# Side-chain changes in a minibinder against a DUF86 protein

The binder covers a largely helical surface of a DUF86 domain-containing protein from Sulfoacidibacillus, where a hydrophobic patch lies beside a short loop and between charged edges. An 89-residue minibinder meets this surface with its first and third helices. All structures and binding effects here are computed, and only experiment could confirm them.

Target sequence: MTDALDEVSQALTYLVQETISRVTDMDRLIATKAMERLVHIAIEAIADIGNLLIDALIMRDPASYADIIDILHDETVITTDVAEVLRPMVAFRRTLMQDYTSKHAASLFLYAQNAHYIQQFVEQVKNYLSAYPESV

Starting binder: SEEELVKKFVEEVQFMMAQFISAAQAKGLTEEELEKAMAEHRAKLDKIIEDFGEKHDKEFAKELKKDVGEELDEIESPLKILIRIRANQ

The predicted pose of the binder on its target:
């Protein structure tokens, strides 16, 4: 699951560069649709990882995808910077479900351009889990 | 065709917004500088959309201006957060 997020983050970084650097309508349309799908996949995977941690470690129940991020921040799983970036990103799920991304391209590009915070999330979760099950 | 011209125009407006977002993050703007840059970017887009509307479709231009304005309003807070984070690193 975390390896898939690393791949998604790298793909989003590539697609942003291709979209900004290219002028052909077909290449930009394909890249934009790929970014949309990858952002949606990342949001769902972040939520799935968050829910697993919340359940396994008996944290409070989340009220929304954004609340999952807040719970992980409150429990010091993720840093403030990661939480502040990812909270609006996971809330963007509602827009993606409504199929309005053609009217929300700026938001899509913003989150895709900052996909390296997905990698930071993965690293912070891995670090938290490695410390938690430790017995020395 | 007229339909194709409208479609391409929307894509160019979206591309301009993507370029602005990328450039704003790269420049290390303060929040005040970002607010000014956002206002200037919106004014530029409004003018371009209005000019297109005068030549082709005023009602479409009015709706597009509204949609673009709403999208820029929505990203301002997340963009400010990202710029602040980079400034503190």
């Amino acid at each position: 699951m975390t390896d898939a997020l690393d791949e998604v983050s790298q793909a989003l970084t590539y697609l942003v560069q291709e979209t900004i650097s290219r002028v052909t309508d077909m290449d930009r349309l394909i890249a934009t649709k790929a970014m949309e799908r990858l952002v949606h996949i990342a949001i769902e995977a972040i939520a799935d990882i968050g829910n697993l941690l919340i359940d396994a470690l008996i944290m409070r129940d989340p009220a929304s995808y954004a609340d999952i991020i807040d719970i992980l921040h409150d429990e010091t799983v993720i840093t403030t910077d990661v939480a502040e970036v990812l909270r609006p990103m996971v809330a963007f799920r509602r827009t993606l479900m409504q199929d309005y991304t053609s009217k929300h391209a700026a938001s899509l590009f913003l989150y895709a351009q900052n996909a390296h915070y997905i990698q930071q999330f993965v690293e912070q979760v891995k670090n938290y889990l490695s410390a938690y099950p430790e017995s020395v | 065709s007229e339909e194709e011209l409208v479609k391409k125009f929307v894509e160019e407006v979206q591309f301009m917004m993507a370029q602005f977002i990328s450039a704003a993050q790269a420049k290390g703007l303060t929040e005040e500088e970002l607010e000014k840059a956002m206002a200037e970017h919106r004014a530029k887009l409004d003018k371009i959309i209005e000019d297109f509307g005068e030549k082709h479709d005023k009602e479409f231009a009015k709706e597009l201006k509204k949609d673009v304005g709403e999208e820029l309003d929505e990203i301002e807070s997340p963009l400010k957060i990202l710029i602040r984070i980079r400034a503190n690193q």

Each mutant is made from, and compared with, the current lead, initially the starting binder. Changes always refer to binder residues.

## 1. Positions 79 and 85

L79→I/I85→L, in helix 3, is expected to hurt. I79 rests more fully on target L110, and L85 adds target Y117 to its contact with D81. However, binder M17 and I75 leave target A106, and binder R84 loses its salt bridge to target E84. These losses may outweigh the gains, and the pair is dropped.

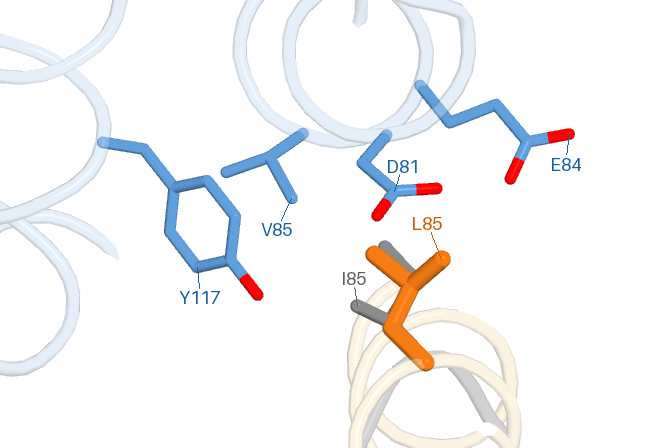
I85→L near target D81, E84 and Y117, with the old side chain gray, the new one orange and target residues blue. In every panel, a dashed line is a polar contact in that particular model; some don't hold up in repeat predictions, and the text doesn't count them.

## 2. Position 18

A18→T, in helix 1, leaves predicted binding about level. Threonine keeps alanine's contact with target F109 and also reaches A106, but binder Q25 loses a hydrogen bond to target N114. A small branched residue seems to fit without net benefit, so alanine stays.

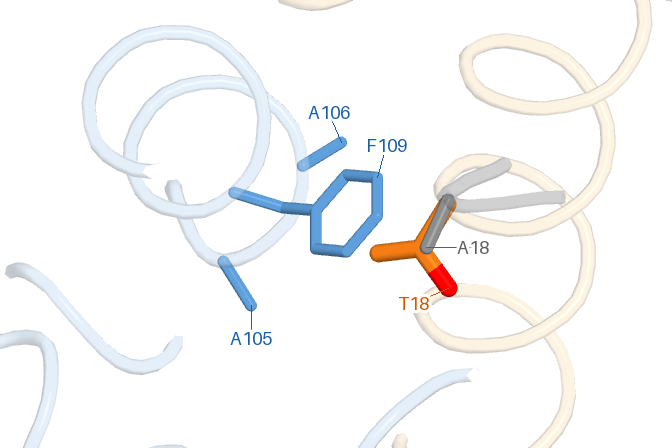
A18→T beside target A106 and F109.

## 3. Positions 18 and 63

Little difference is expected from A18→V/E63→Y. Like threonine, valine touches target A106 and F109. Y63 hydrogen-bonds to target K103 from a previously idle helix 3 position, but other hydrogen bonds are lost, including that of binder Q25 to target N114. Neither change is kept.

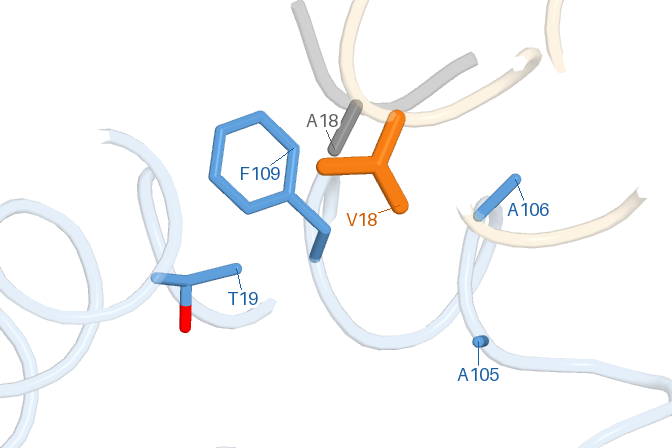
A18→V with target A105, A106 and F109.

## 4. Position 71

E71→D is expected to help, and becomes the current lead. This helix 3 carboxylate hydrogen-bonds to the target backbone at A105, A106 and S107, where a helix begins and exposed amide groups welcome negative charge. Aspartate keeps those bonds and adds one to the S107 side chain, which plausibly explains the gain.

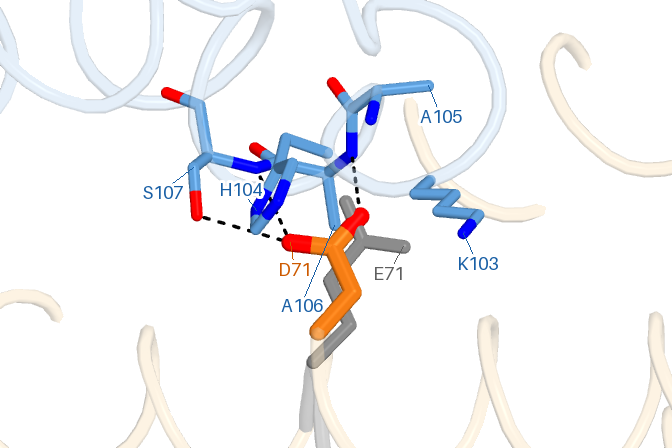
E71→D beside target H104, A105, A106 and S107.

## 5. Positions 44 and 71

The mutant K44→E/D71→E is expected to hurt and is set aside. Position 44, in helix 2, makes no lasting target contact with either side chain. Glutamate at 71 gives up hydrogen bonds to the target's S107 side chain and A105 backbone, the likelier source of the decline.

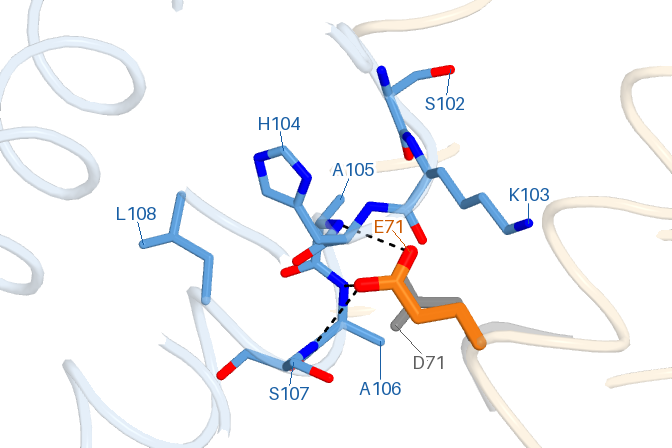
D71→E against the target stretch from K103 to S107.

## 6. Position 15

F15→S is expected to hurt. The helix 1 phenylalanine lies against target T19, I20, R22 and R28, whereas serine holds on to none of them. A broad ring probably suits this mixture of small side chains and long arginine stems, and F15 is retained.

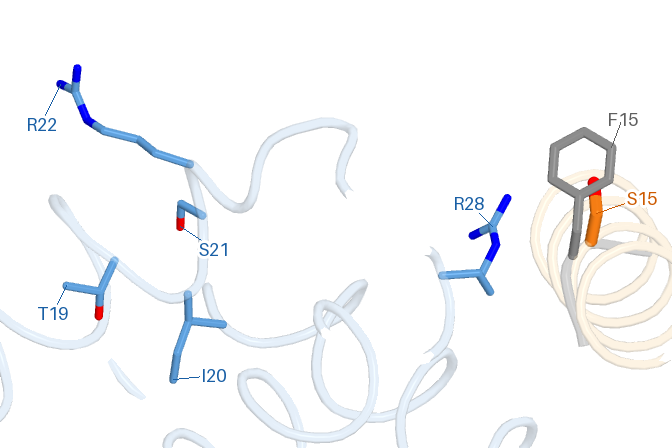
F15→S facing target T19, I20, R22 and R28.

## 7. Positions 75 and 81

With I75→L/I81→V, both in helix 3, predicted binding hardly moves. L75 still meets target A106 and L110, though no longer S107, and V81 touches target E84 as isoleucine did. These similar aliphatic shapes appear tolerated, but the current lead stands.

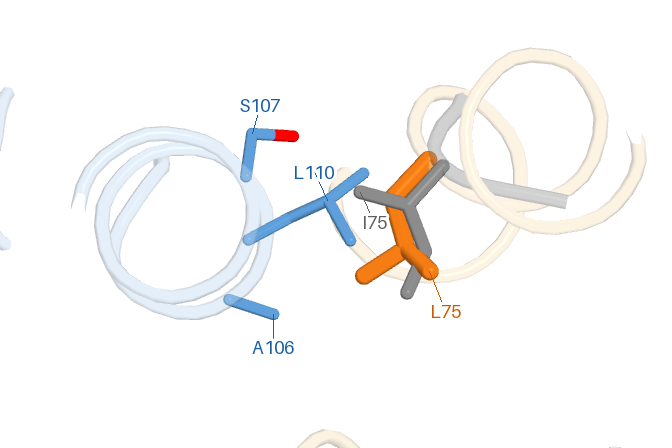
I75→L near target A106, S107 and L110.

## 8. Positions 17 and 85

M17→F/I85→H is expected to hurt badly and is discarded. In helix 1, F17 extends methionine's contact with target A106 to A105. H85 stays by target D81 but trades packing on Y117 for a hydrogen bond to E84. A rigid ring at 17 or lost hydrophobic cover at 85 could be responsible, though the contacts hardly explain so large a decline.

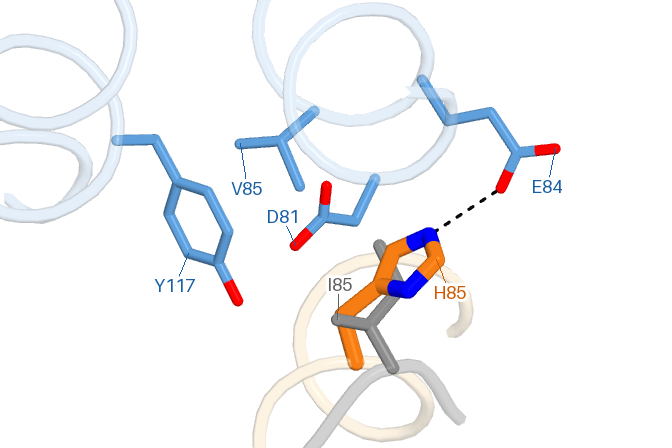
I85→H among target D81, E84, V85 and Y117.

## 9. Positions 7 and 11

No appreciable effect is predicted for K7→Y/E11→Q, early in helix 1. Y7 settles on target L29, which lysine only grazed, and neutral Q11 removes a like-charge approach to target D27. Both look chemically favorable, yet this edge seems to contribute little, and neither is adopted.

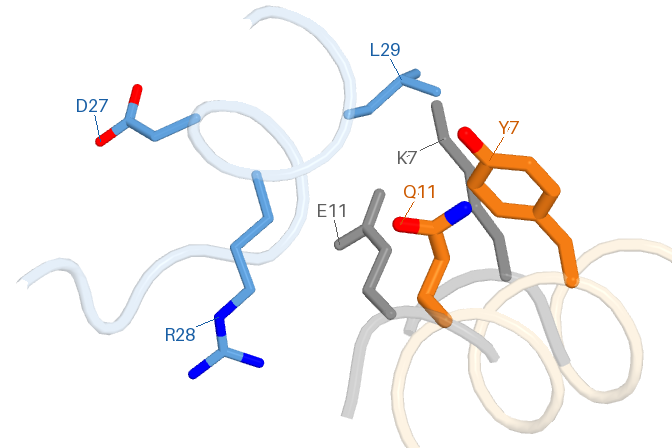
K7→Y/E11→Q near target D27, R28 and L29.

## 10. Position 21

I21→Y is expected to hurt severely. The helix 1 isoleucine sits on target A106 and L110, whereas the mutant has no reliably modelled binding arrangement. Tyrosine is probably too bulky for this closely fitted patch, so I21 remains.

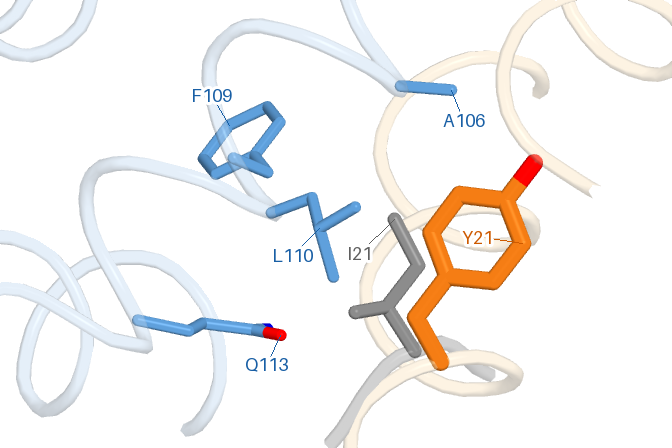
I21→Y with target A106, F109, L110 and Q113.

## 11. Positions 12 and 71

E12→D/D71→E is expected to hurt considerably and is not kept. In helix 1, E12 forms a salt bridge with target R22, while the shorter aspartate merely brushes R28. E71 keeps its backbone hydrogen bonds but lacks the bond to the target's S107 side chain. Both losses may contribute.

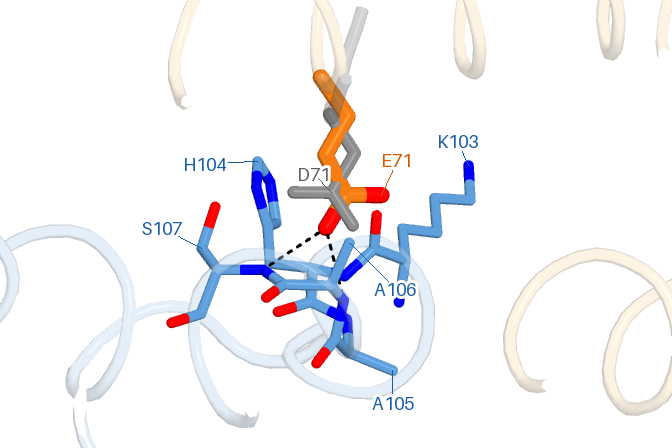
D71→E next to target H104, A105, A106 and S107.

## 12. Position 11

Predicted binding is essentially unchanged by E11→R. Arginine replaces the like-charge approach to target D27 with a salt bridge to D25 and packing on L29. Solvent exposure may blunt the value of this charge pair, and the current lead keeps E11.

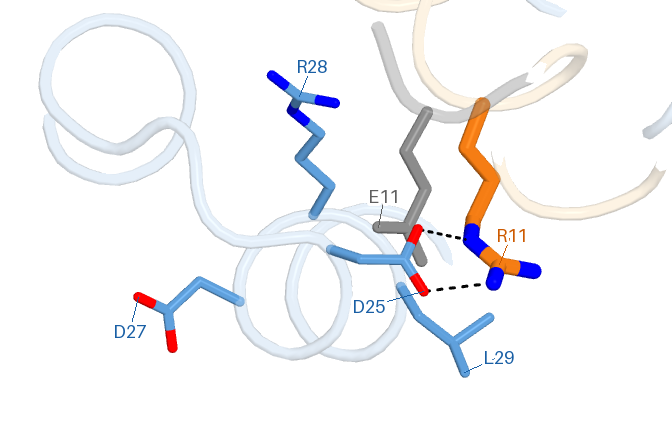
E11→R near target D25, D27 and L29.

## 13. Positions 11 and 21

E11→R/I21→D is expected to hurt greatly and is abandoned. No dependable complex emerges. Since R11 alone is tolerated, the evidence points to D21, which would bury a charge where isoleucine covers target A106 and L110.

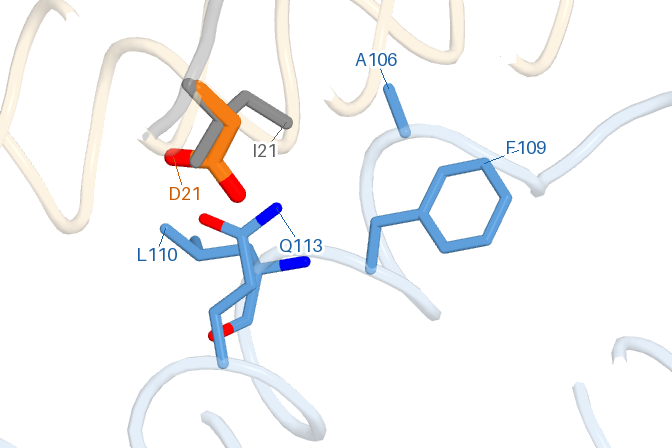
I21→D, superimposed on the earlier design's pose, with target A106, F109 and L110.

## 14. Positions 71 and 78

D71→E/P78→V is expected to help and takes over as the current lead. E71 hydrogen-bonds to both the backbone and side chain of target S107, but loses the backbone bonds to A105 and A106. Further along helix 3, valine keeps proline's contacts with target P88 and L110 and adds Y111. Because earlier returns to E71 accompany declines, valine's broader packing is the likelier benefit, although it is not tested alone.

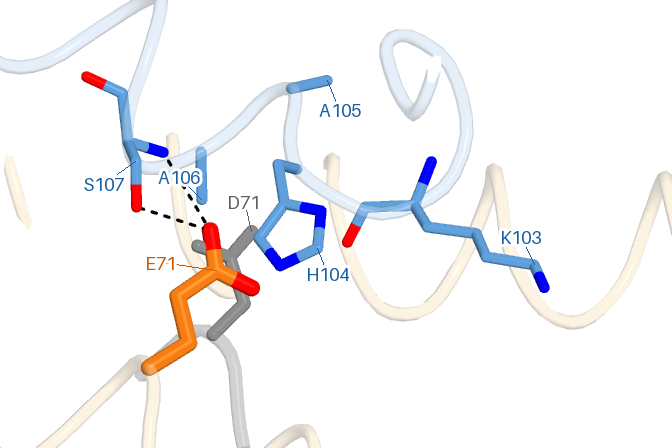
D71→E alongside target H104, A106 and S107.

## 15. Positions 21 and 71

The pair I21→L/E71→R is expected to hurt sharply and is rejected. Its placement on the target is too uncertain to assign contacts. Leucine alters the shape presented to target A106 and L110, while arginine brings positive charge to the amide groups around S107. Either could be disruptive.

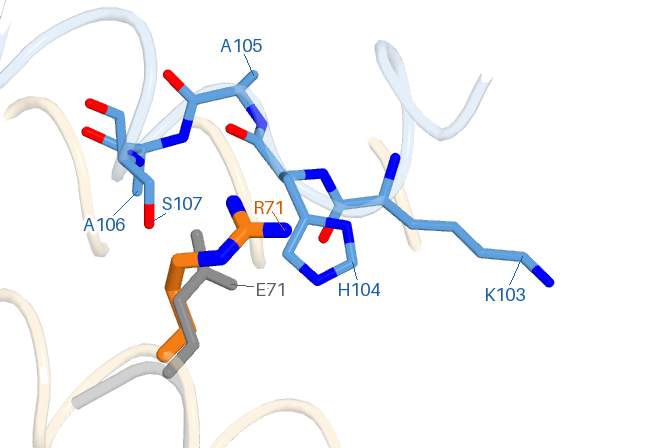
E71→R, overlaid on the earlier design's pose, near target H104 and S107.

## 16. Positions 18 and 22

A18→T/S22→N, in helix 1, is expected to help, and both changes enter the current lead. T18 keeps the contact with target F109. Where serine scarcely reaches target I20 and Q113, asparagine lies against I20 and F109 and hydrogen-bonds to Q113. T18 alone makes little difference in an earlier background, suggesting that N22 supplies the gain, although the two may cooperate.

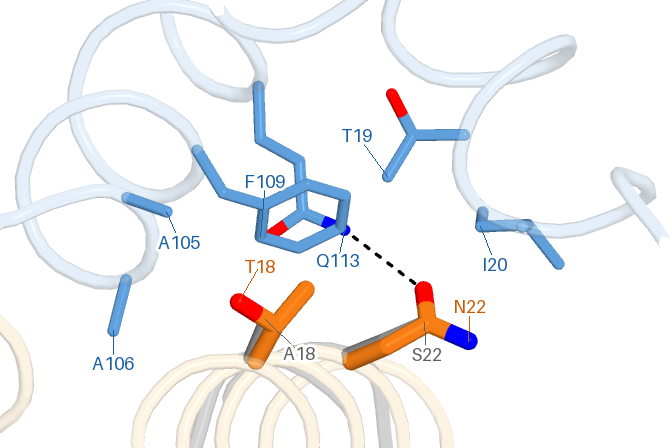
A18→T/S22→N with target I20, F109 and Q113.

## 17. Positions 12 and 74

A large loss of predicted binding follows E12→K/E74→L, which is not retained. In the current lead, E12 pairs with target R28; lysine makes no steady contact and could be repelled. L74, at an otherwise disengaged helix 3 position, only skims target Y111. The binder also shifts, taking its V78 off target Y111 and its L79 off target L110.

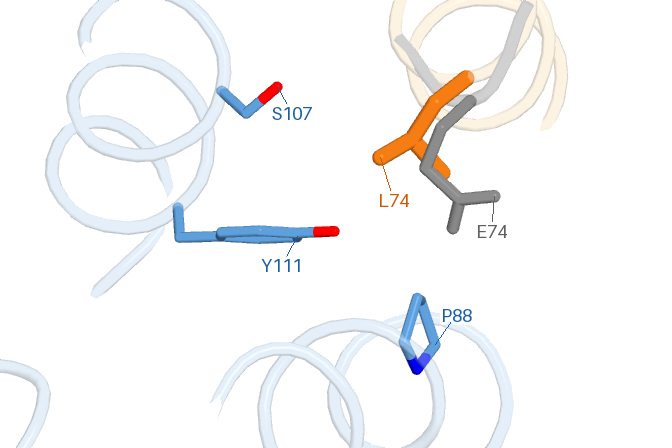
E74→L near target P88, S107 and Y111.

## 18. Positions 4 and 44

E4→A/K44→E is expected neither to help nor to hurt. These positions, in helices 1 and 2, have no persistent target contact before or after, which probably explains the indifference. The current lead is unchanged.

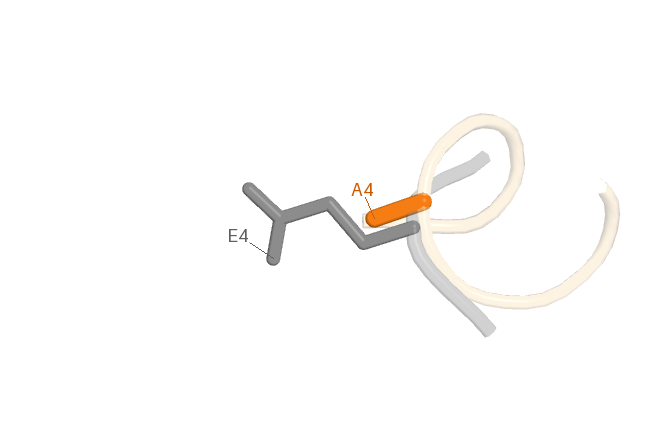
E4→A, with no target residue close enough to draw.

## 19. Positions 71 and 74

E71→A/E74→R is expected to hurt markedly and is not taken forward. The binder can no longer be placed with confidence. Alanine cannot reproduce glutamate's hydrogen bonds to target S107, a plausible cause, but added positive charge at the previously unengaged position 74 may also matter.

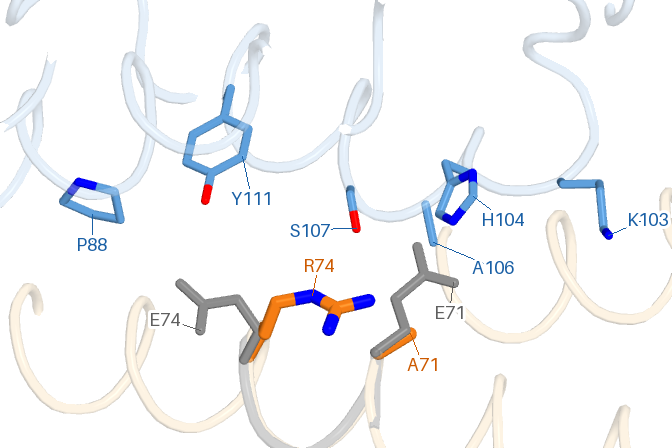
E71→A/E74→R, laid over the earlier design's pose, with target H104, S107 and Y111.

## The resulting design

The best design is mutant 16, which differs from the start by A18→T/S22→N/P78→V, with position 71 back at glutamate. Its interface is modelled confidently, and its predicted binding is far better than the starting binder's.

Final binder: SEEELVKKFVEEVQFMMTQFINAAQAKGLTEEELEKAMAEHRAKLDKIIEDFGEKHDKEFAKELKKDVGEELDEIESVLKILIRIRANQ

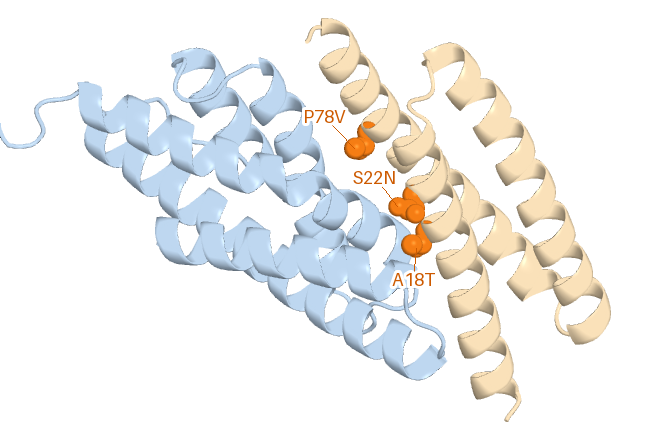
The final complex, with the target pale blue, the binder pale orange and side chains that differ from the start as orange spheres.

## What the predictions favor

The predictions favor close-fitting, mostly hydrophobic side chains over target A106, F109, L110 and Y111. Binder I21 is central, supported by M17, I75, V78 and L79, with a small residue at 18. To either side, binder F15 covers target R28, while binder L82 and I85 cover target Y117.

Polar groups frame this core. Binder position 71 favors a carboxylate that reaches target S107, with aspartate or glutamate serving according to context. Binder E12 pairs with a target arginine, binder Q14 bonds to the target backbone around K103 to A106, and binder N22 and Q25 bond to target Q113.

The clearest changes to avoid are tyrosine or aspartate at binder position 21 and serine at 15. Removing the acid at 71, shortening or reversing it at 12, and combining F17 with H85 also look unfavorable, though that evidence comes from paired changes. The changes tried at binder positions 4, 7, 11, 44 and 63 offer no predicted gain.